# Reading a binder one edit at a time: a minibinder against a CASTOR ACT domain-containing protein

The target is a CASTOR ACT domain-containing protein from Tremellales; the chain used here may be one domain of it. ACT domains are small folds, often found in proteins that sense amino acids.

Target sequence: MTPPDKSSPALHLLVQPYLLYTLQYPASTPVPPSLFTGKHPFLSVTSSPGEITLVIGRDDEAGGTNTTSSAAGDVDLWEELGMGRPRESAGPWRAFRVRGPLDLSLTGILNELTTPLRHASVPIYALSTWDTDYVLVRSDRLDEAVRALEADGWEVIQPGQGA

The binder is a 63-residue minibinder with one helix and four strands.

Starting design: QDYEEYVRRIIDFLKDNGFSLIKSYADEDYLVYVYYKDGILTIIIIRFDGGEFSATITVIVRR

Here is the predicted structure of the unmutated complex.
Amino acid sequence: MTPPDKSSPALHLLVQPYLLYTLQYPASTPVPPSLFTGKHPFLSVTSSPGEITLVIGRDDEAGGTNTTSSAAGDVDLWEELGMGRPRESAGPWRAFRVRGPLDLSLTGILNELTTPLRHASVPIYALSTWDTDYVLVRSDRLDEAVRALEADGWEVIQPGQGA
Amino acid sequence: QDYEEYVRRIIDFLKDNGFSLIKSYADEDYLVYVYYKDGILTIIIIRFDGGEFSATITVIVRR
């Protein structure tokens, strides 16, 4: 097996243009099925014995303030979900999406991706979907994360500049 | 128990809203369903872990 070719289009790291937030709820919290029809650019709901964790992307332009809350910001976030106040919340995050598909070089890709960030002391939150991986970093650490990844040989693609 | 009914309700809702199953996978430990409508992927991953049942449902809007 050869090492993954980080310049391969499948291994390009696509910076997502939206902010993400993590919310934690008690395991018994009802989750409205309407959340799963594409109301947000990204939503992940993990139901496990001890808790429910949501990762939610918002189409708020990332060029606004990168705060974890405003006076009413966190309230707006969970009120649209219909799930009540979360036990905990965190954010804003920004995400790197591996372009994918990750069929020939899947072994160790997440580890290869997270190692330079760990060495740069950039905390991460990782998510795998069926066909690719997402790695989240604190929004105020995005530039530092990009530099660490580029120094490790990854190609990082920013959202369109002319938008 | 609640997770199975929960996932079933979500699948029924997706189908009622015009989503189509485009891919599935199953083995001893996992069930995966990928639903799609108009650039929206809803990926349901169900894990069986020693008699316990957990679910991750991810919605990705691709543009």

All the structures and binding outcomes below are computed, and none has been measured at the bench.

In the starting model, the binder's strand 4 runs beside a target strand. Ala55, Ile57, Val59 and Val61 pair backbone to backbone with the target's Ser47, Val45, Leu43 and Pro41. Between them, Thr58 hydrogen-bonds to the target's Ser44, and Ile60 rests on its Phe42 and Tyr134. The binder's helix covers the target's Val31 to Thr37 stretch, using Tyr6, Ile10, Phe13 and Leu14. On another side, Lys23, Tyr25 and Val32 surround the target's Trp130.

Each step edits the best design so far, called the reference. The starting design is the first reference.

## Thr42 to Ile, Ala55 to Gln, Arg63 to Tyr

Problem: How does combining Thr42 to Ile, Ala55 to Gln and Arg63 to Tyr change affinity for the target?

Solution: It probably lowers it, so the reference stays. Thr42's side chain hydrogen-bonds to the backbone of the target's Phe36; Ile42 can only lie against that residue. Arg63 gives up a salt bridge with the target's Asp59, which Tyr63 merely grazes. Gln55 keeps its backbone pairing with the target's Ser47. The lost polar contacts may explain the drop, though the edits aren't separated.

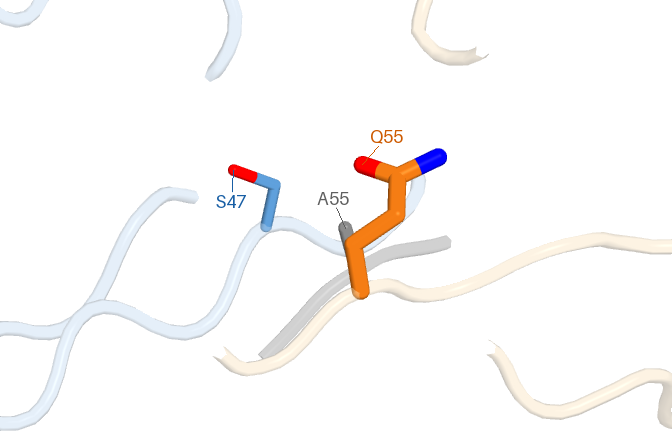
Ala55 to Gln near the target's Ser47, with the old side chain in gray, the new one in orange and the target in blue. Each close-up shows one of several predicted models, with close polar atoms joined by dashes; the description keeps to bonds found in a majority of the models.

## Leu14 to Lys, Phe19 to Trp, Tyr25 to Arg

Problem: Is this trio, two edits by the helix and one on strand 1, something I'd regret ordering, binding-wise?

Solution: Probably; predicted binding gets worse, and the reference stays. Lys14 swaps Leu14's apolar contact with the target's Phe36 for a side-chain hydrogen bond to that residue's backbone. Trp19 loses the target's Thr37 and just brushes Phe36. Arg25 no longer holds the target's Trp130, where Tyr25 sat. Replacing an aromatic ring with a charged chain beside Trp130 is a plausible cause, but not an isolated one.

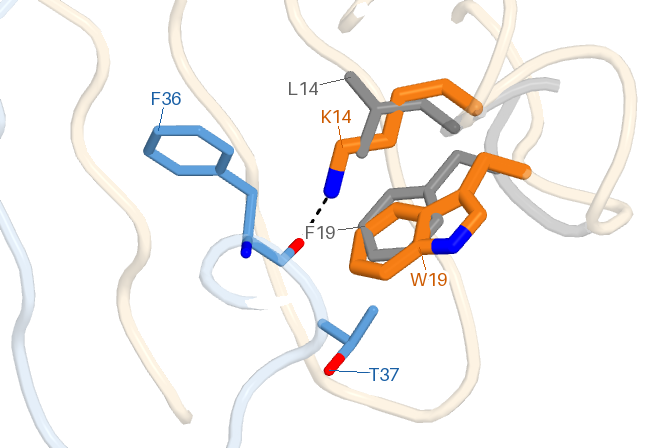
Leu14 to Lys and Phe19 to Trp, with the target's Phe36 and Thr37.

## Val32 to Lys, Val59 to Leu, Ile60 to Asp

Problem: Is binding to the target preserved, improved or reduced following these edits, one on strand 2 and two on strand 4?

Solution: Reduced, and by a large margin in the prediction; the reference stays. Lys32 still touches the target's Trp130. Leu59 keeps its Phe36 contact and its backbone pairing with Leu43, and adds Gly38. Asp60 stays against the target's Phe42 and hydrogen-bonds to Tyr134. The likeliest trouble is Asp60's negative charge next to apolar Phe42, though the bundle can't prove it.

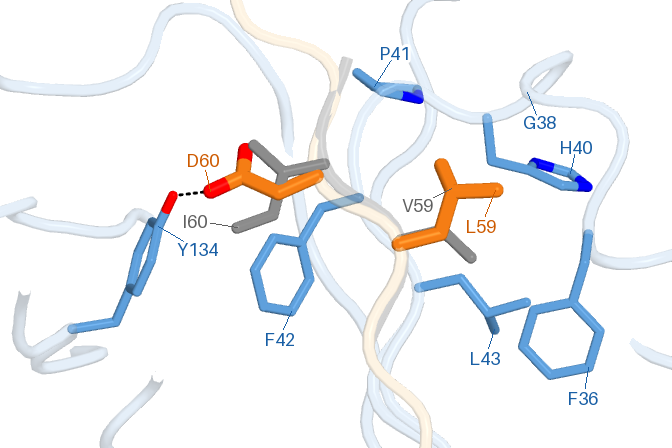
Val59 to Leu and Ile60 to Asp, among target residues including Phe36, Phe42, Leu43 and Tyr134.

## Tyr6 to Phe, Gly50 to Asp

Problem: I'd be thankful to know whether the variant with Tyr6 to Phe, on the helix, and Gly50 to Asp, in a loop, loses or gains affinity relative to the reference.

Solution: Neither, by prediction; the reference stays. Tyr6 touches only the target's Val31, while Phe6 also reaches Phe36, Val45 and Ser47. Against that, Leu14, Asn17 and Phe19 lose their contacts on the target. Position 50 touches nothing either way. Since Tyr6's hydroxyl makes no hydrogen bond in this reference, losing it may cost little.

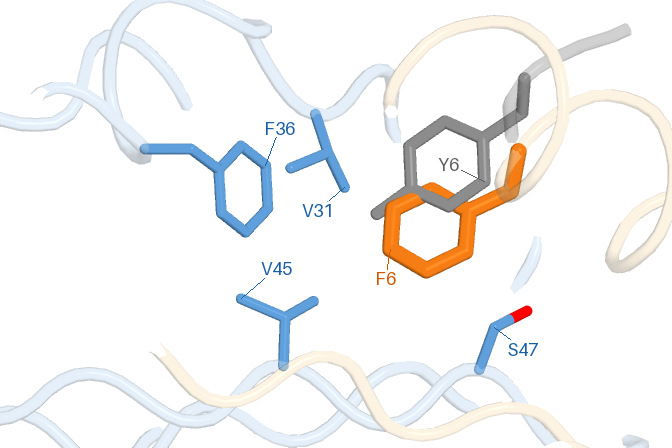
Tyr6 to Phe beside the target's Val31, Phe36, Val45 and Ser47.

## Arg9 to Lys, Ala55 to Gln

Problem: How does pairing Arg9 to Lys, on the helix, with Ala55 to Gln, on strand 4, change affinity for the target?

Solution: It probably leaves it unchanged, and the reference stays. Arg9 only skims the target's Pro33, and Lys9 has no lasting contact. Gln55 holds the same backbone hydrogen bond to the target's Ser47 as Ala55 did. That bond belongs to the backbone, which may be why a longer, polar side chain is tolerated.

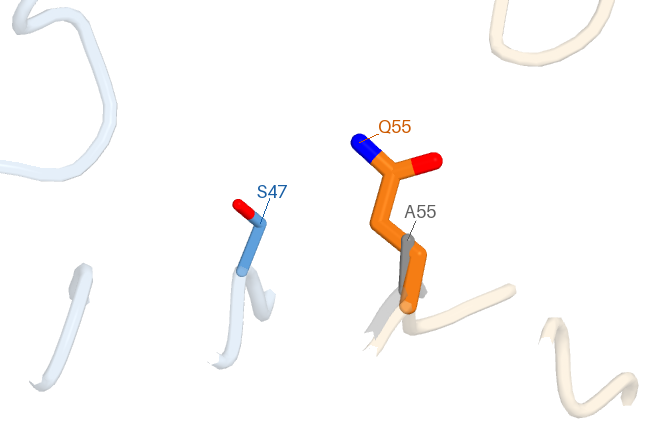
Ala55 to Gln at the target's Ser47.

## Val34 to Ile, Val59 to Ala

Problem: Is the combination of Val34 to Ile, on strand 2, and Val59 to Ala, on strand 4, something I'd regret ordering, binding-wise?

Solution: No, it is predicted to improve binding, and both edits enter the reference. Position 34 doesn't touch the target before or after. Ala59 keeps contact with the target's Phe36 and its backbone pairing with Leu43. Elsewhere, Tyr30 gains the target's Trp130 and Asn17 loses Thr37. These contacts don't settle the cause; perhaps a smaller side chain simply suits the space at 59.

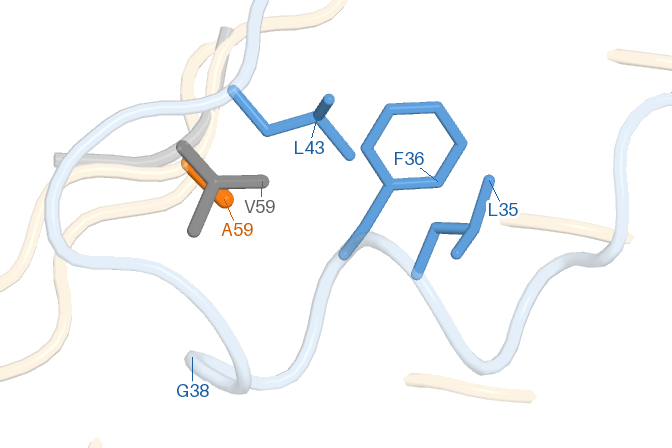
Val59 to Ala near the target's Leu35, Phe36, Gly38 and Leu43.

## Phe13 to Trp, Ile57 to Leu

Problem: Is binding to the target preserved, improved or reduced following Phe13 to Trp, on the helix, and Ile57 to Leu, on strand 4?

Solution: Reduced, the model suggests, so the reference stays. Trp13 keeps the target's Pro33, Ser34 and Thr37 and adds Phe36. Leu57 keeps Phe36 and its backbone pairing with Val45. But Leu14 loses Phe36, while Phe19 and Ile40 lose Thr37. Trp13's extra bulk may disturb these neighbors, although Leu57 could share the blame.

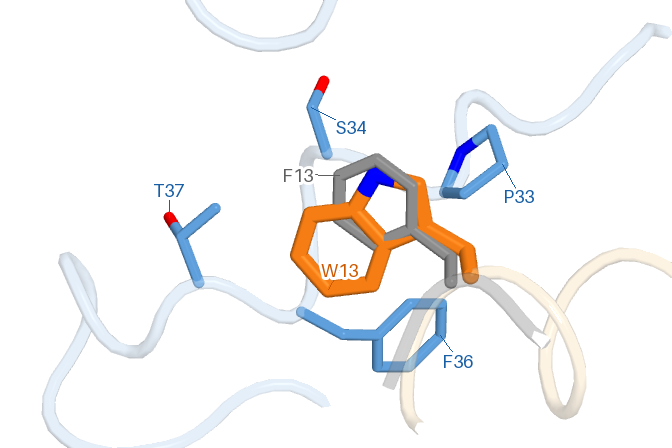
Phe13 to Trp with the target's Pro33, Ser34, Phe36 and Thr37.

## Tyr30 to Trp, Ile40 to Val, Ala55 to Gln

Problem: I'd like to know whether this variant, edited on strands 2, 3 and 4, loses or gains affinity relative to the reference.

Solution: Neither gain nor loss is predicted, and the reference stays. Trp30 remains against the target's Trp130, aromatic on aromatic. Val40 keeps the target's Gly38 but drops Thr37. Gln55 again preserves the backbone bond to Ser47. The first two edits retain the chemical character of the originals, which may be why little changes.

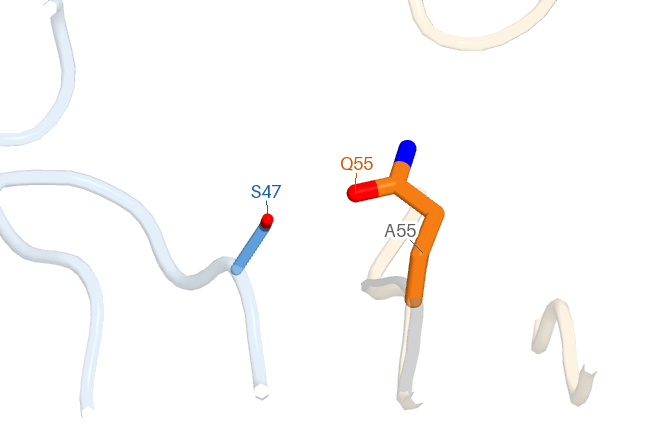
Ala55 to Gln beside the target's Ser47.

## Tyr25 to Phe, Glu52 to Tyr

Problem: How does changing Tyr25 to Phe, on strand 1, and Glu52 to Tyr, on strand 4, affect affinity for the target?

Solution: It probably leaves it unchanged; the reference stays. Phe25 rests on the target's Trp130 just as Tyr25 did, and Tyr52 settles against Pro49, which Glu52 had only skimmed. At position 25 the aromatic ring seems to matter more than the hydroxyl.

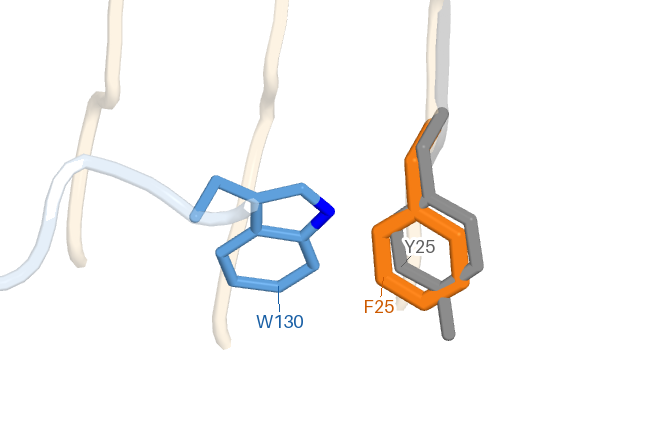
Tyr25 to Phe at the target's Trp130.

## Ile40 to Ser, Ile43 to Val, Thr58 to Glu

Problem: Is this trio, two edits on strand 3 and one on strand 4, something I'd regret ordering, binding-wise?

Solution: Very probably; predicted binding gets far worse, and the reference stays. Glu58 abandons the target's Phe42 and the hydrogen bond to Ser44, keeping Thr129 and bonding through its side chain to Trp130's backbone. Ser40 barely reaches Thr37 and Gly38. Val43 shifts from Thr129 to Trp130, which Tyr30 loses. A bulkier, charged Glu58 is a reasonable suspect, with small, polar Ser40 another.

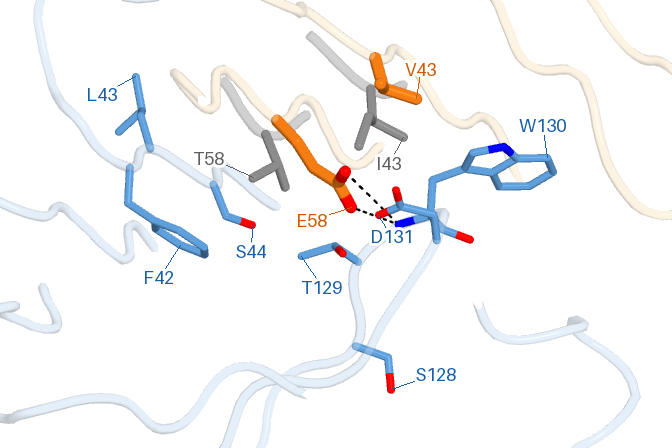
Thr58 to Glu and Ile43 to Val, near target residues including Phe42, Ser44, Thr129 and Trp130.

## Phe19 to Leu, Glu52 to Tyr

Problem: Is binding to the target preserved, improved or reduced following Phe19 to Leu, in the loop after the helix, and Glu52 to Tyr?

Solution: Reduced, according to the prediction; the reference stays. Leu19 loses the target's Thr37, and Tyr52 this time only grazes Pro49. Leu14 and Thr42 also lose their contacts with Phe36. Because Glu52 to Tyr was neutral alongside another edit, suspicion falls on Leu19, which is smaller than Phe and has no ring.

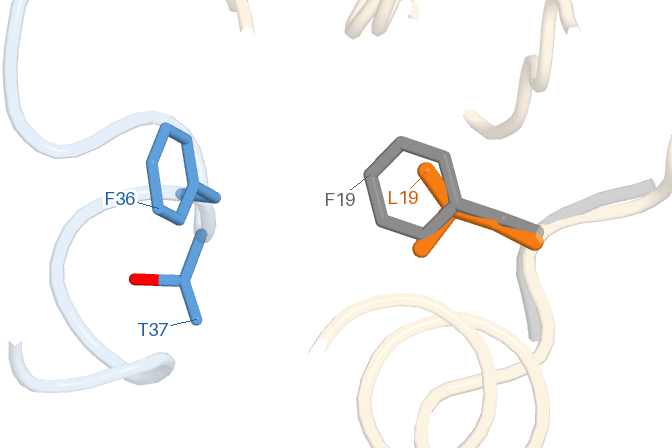
Phe19 to Leu with the target's Phe36 and Thr37.

## Phe13 to Ala, Ile57 to Phe, Thr58 to Leu

Problem: Does this variant, edited once on the helix and twice on strand 4, lose or gain affinity relative to the reference?

Solution: It is predicted to lose affinity, and the reference stays. Ala13 keeps only Pro33 of Phe13's three target contacts. Phe57 holds Phe36 and the backbone pairing with Val45. Leu58 retains Ser44 and Thr129 but loses Phe42 and the hydrogen bond to Ser44. Tyr6 and Asn17 gain target contacts; Leu14 and Val61 lose some. One likely cost is that leucine's side chain cannot hydrogen-bond.

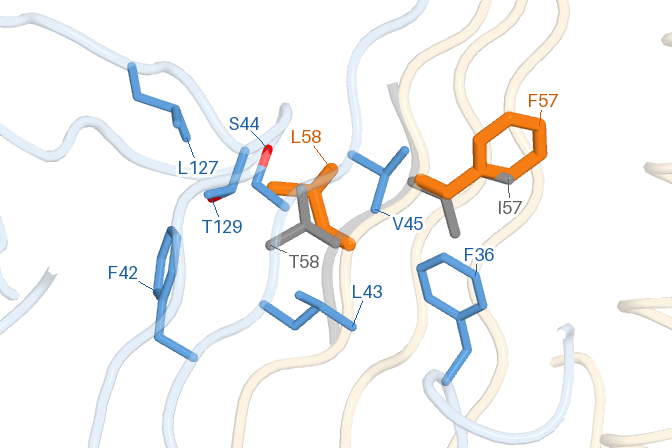
Thr58 to Leu and Ile57 to Phe, near target residues including Phe36, Phe42, Ser44 and Val45.

## Phe19 to Leu, Tyr25 to Phe

Problem: How does joining Phe19 to Leu with Tyr25 to Phe change affinity for the target?

Solution: It probably lowers it, and by a lot; the reference stays. Leu19 again has no hold on Thr37, while Phe25 keeps the target's Trp130. Farther away, Ile60 loses Thr129 and Arg62 loses a salt bridge with Asp131. Phe25 was neutral in an earlier pair, so Leu19 looks the likelier problem. The contacts don't fully explain why the drop is so large.

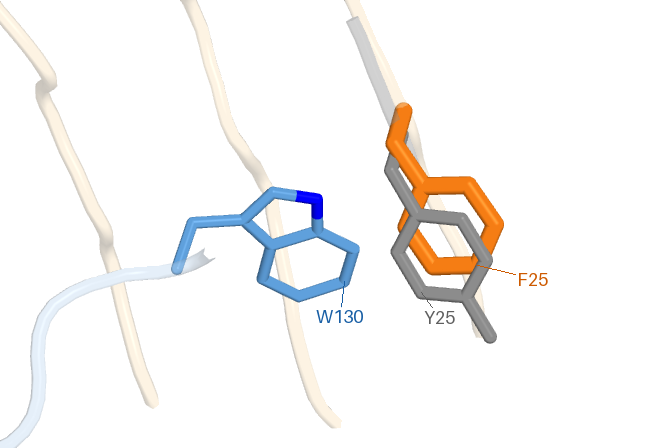
Tyr25 to Phe against the target's Trp130.

## Phe19 to Ile, Tyr25 to Phe, Val61 to Thr

Problem: Is this trio something I'd regret ordering, binding-wise?

Solution: Probably; predicted binding gets worse, and the reference stays. Ile19, like Leu19, misses the target's Thr37. Phe25 stays on Trp130. Thr61 keeps Pro41, including the backbone pairing, and adds a side-chain hydrogen bond to His40's backbone, but gives up Gly38. Leu14, Thr42 and Ile60 each lose a target contact. Losing the ring at 19 is again a fair suspect, not a proven one.

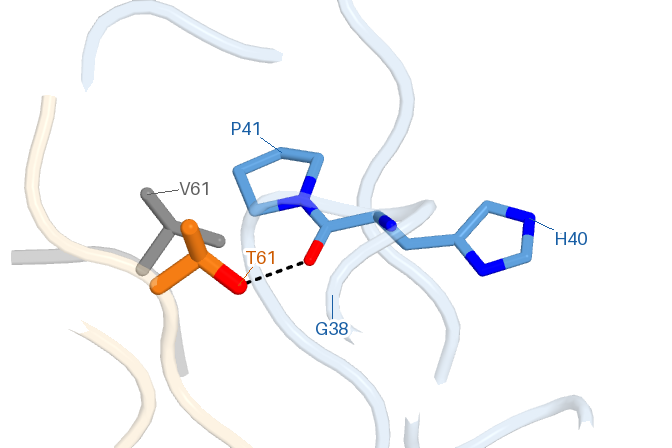
Val61 to Thr with the target's Gly38, His40 and Pro41.

## Phe13 to Tyr, Ile40 to Val

Problem: Is binding to the target preserved, improved or reduced following Phe13 to Tyr, on the helix, and Ile40 to Val, on strand 3?

Solution: Improved, by prediction, and both edits join the reference. Tyr13 touches the same target residues as Phe13: Pro33, Ser34 and Thr37. Val40 keeps Gly38 and loses Thr37. Ile40 to Val was neutral in an earlier trio, which points towards Tyr13. Its hydroxyl may suit a spot lined by polar Ser34 and Thr37, though no hydrogen bond appears.

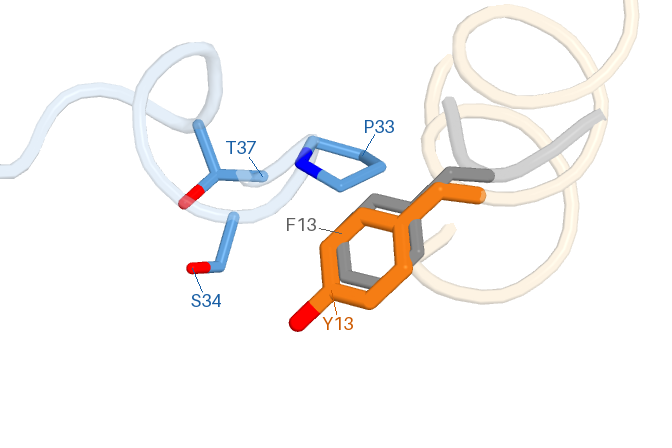
Phe13 to Tyr beside the target's Pro33, Ser34 and Thr37.

## Ala55 to Ser, Ile57 to Gln, Ile60 to Leu

Problem: Does this variant, with all its edits on strand 4, lose or gain affinity relative to the reference?

Solution: It loses a great deal of affinity in the prediction, so the reference stays. Ser55 and Gln57 both lose their backbone pairings, with the target's Ser47 and Val45. Gln57 also leaves Phe36. Leu60 only grazes Pro41 and Phe42, losing Thr129 and Tyr134, and Arg62 loses its salt bridge with Asp131. Polar Gln57 in place of an apolar residue may help loosen the strand, but the edits can't be separated.

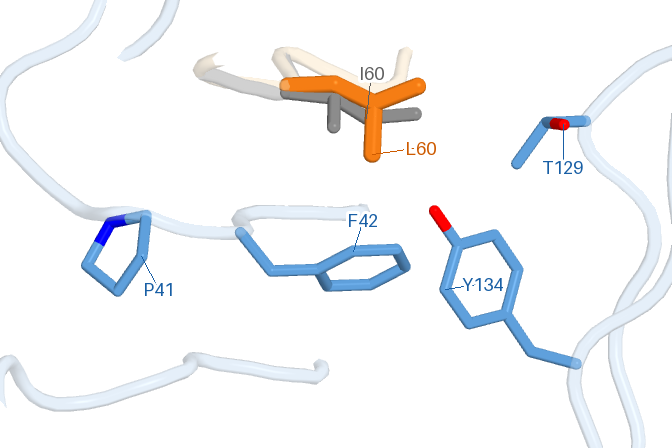
Ile60 to Leu near the target's Pro41, Phe42, Thr129 and Tyr134.

## Ile57 to Val, Ala59 to Pro

Problem: How does combining Ile57 to Val and Ala59 to Pro, both on strand 4, change affinity for the target?

Solution: It probably lowers it, and the reference stays. Val57 keeps Phe36 and the backbone pairing with Val45. Pro59 touches Phe36 and Leu43 but loses the backbone bond to Leu43, as might be expected of a residue whose backbone nitrogen carries no hydrogen. Tyr6 gains Phe36 and Val45, while Leu14, Tyr30 and Thr58 each lose a target contact.

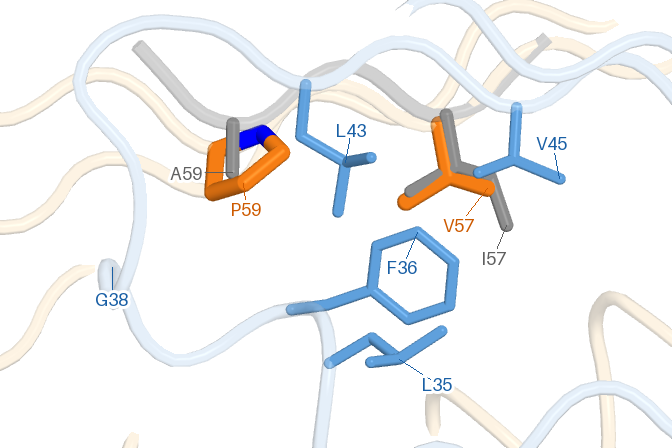
Ala59 to Pro and Ile57 to Val, near target residues including Phe36, Leu43 and Val45.

## Ile10 to Val, Asp49 to Glu, Ile57 to Val

Problem: Is this trio, spread over the helix, strand 3 and strand 4, something I'd regret ordering, binding-wise?

Solution: No, it is predicted to improve binding, and all three edits enter the reference. Val10 keeps the target's Pro33 and Phe36; Val57 keeps Phe36 and its pairing with Val45. Position 49 touches nothing. Tyr6 gains Phe36 and Val45, including a side-chain hydrogen bond to Val45's backbone, while Leu14 loses Phe36. Tyr6 made the same gains in the previous step, so the smaller Val57 may be what favors them.

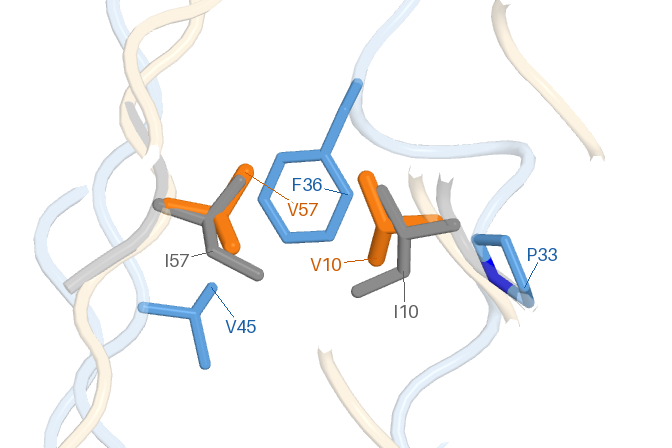
Ile57 to Val and Ile10 to Val with the target's Pro33, Phe36 and Val45.

## Tyr6 to Asp, Glu52 to Lys

Problem: Is binding to the target preserved, improved or reduced following Tyr6 to Asp, on the helix, and Glu52 to Lys, on strand 4?

Solution: Reduced, the prediction says, and the reference stays. Tyr6 now touches the target's Val31, Phe36, Val45 and Ser47; Asp6 touches none of them. Lys52 loses Pro49, and Thr56 loses its packing on Thr46, while Tyr3 picks up Ser47. A short, charged side chain is a poor stand-in for an aromatic ring here, which probably accounts for much of the loss.

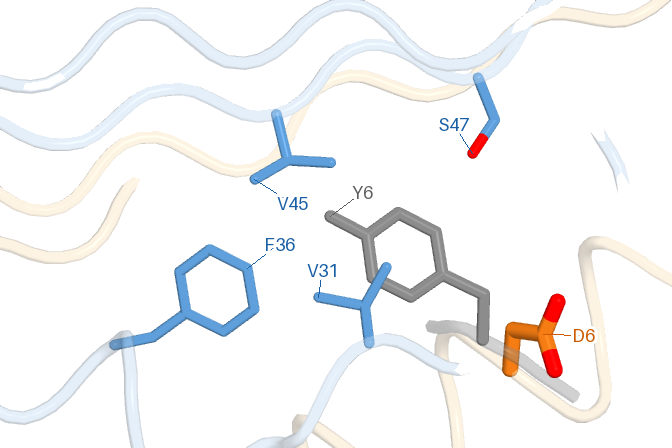
Tyr6 to Asp at the target's Val31, Phe36, Val45 and Ser47.

## The best design

The best design is the reference left standing, with Val10, Tyr13, Ile34, Val40, Glu49, Val57 and Ala59. It is predicted to bind far better than the starting design.

Final design: QDYEEYVRRVIDYLKDNGFSLIKSYADEDYLVYIYYKDGVLTIIIIRFEGGEFSATVTAIVRR

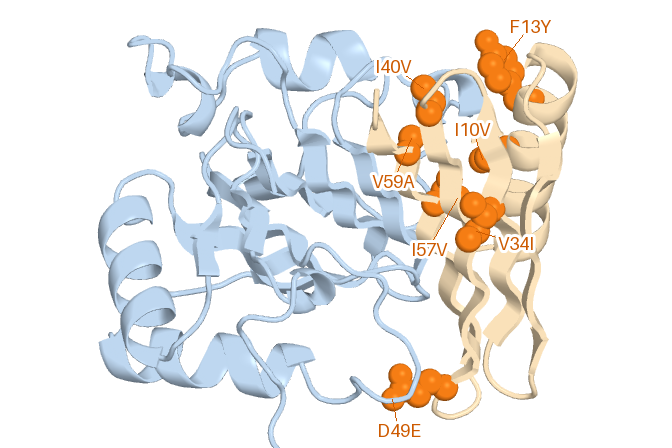
The whole final complex, with the target in pale blue, the binder in pale orange and the side chains that differ from the start as orange spheres.

## What this target wants from a binder

The predictions favor a strand that pairs cleanly with the target's 41 to 47 stretch. Binder positions 55, 57, 59 and 61 carry that pairing. Position 55 tolerates Gln, 57 does best with a compact, apolar Val, and 59 favors small Ala; Pro at 59 costs a backbone bond. Between them, Thr58 serves both Phe42 and Ser44 of the target, and neither Glu nor Leu replaced it well. Ile60 is best left alone, since Asp and Leu both appeared in far weaker variants.

Around the target's Pro33 to Thr37, the helix wants rings of the right size. Tyr13 looks better than Phe, while the variants with Trp or Ala there fell behind. Tyr6 works well and Phe is tolerated, but Asp looks poor. Phe19 merits keeping: every variant with Trp, Leu or Ile there lost ground, always with other edits aboard. Thr42's hydrogen bond to Phe36's backbone also seems worth protecting.

Beside the target's Trp130, position 25 wants an aromatic residue, Tyr or Phe, rather than Arg. In general, the predictions advise against placing charge on the apolar patches or trading away strand pairing. Most edits were tested together, so these remain leanings, not rules.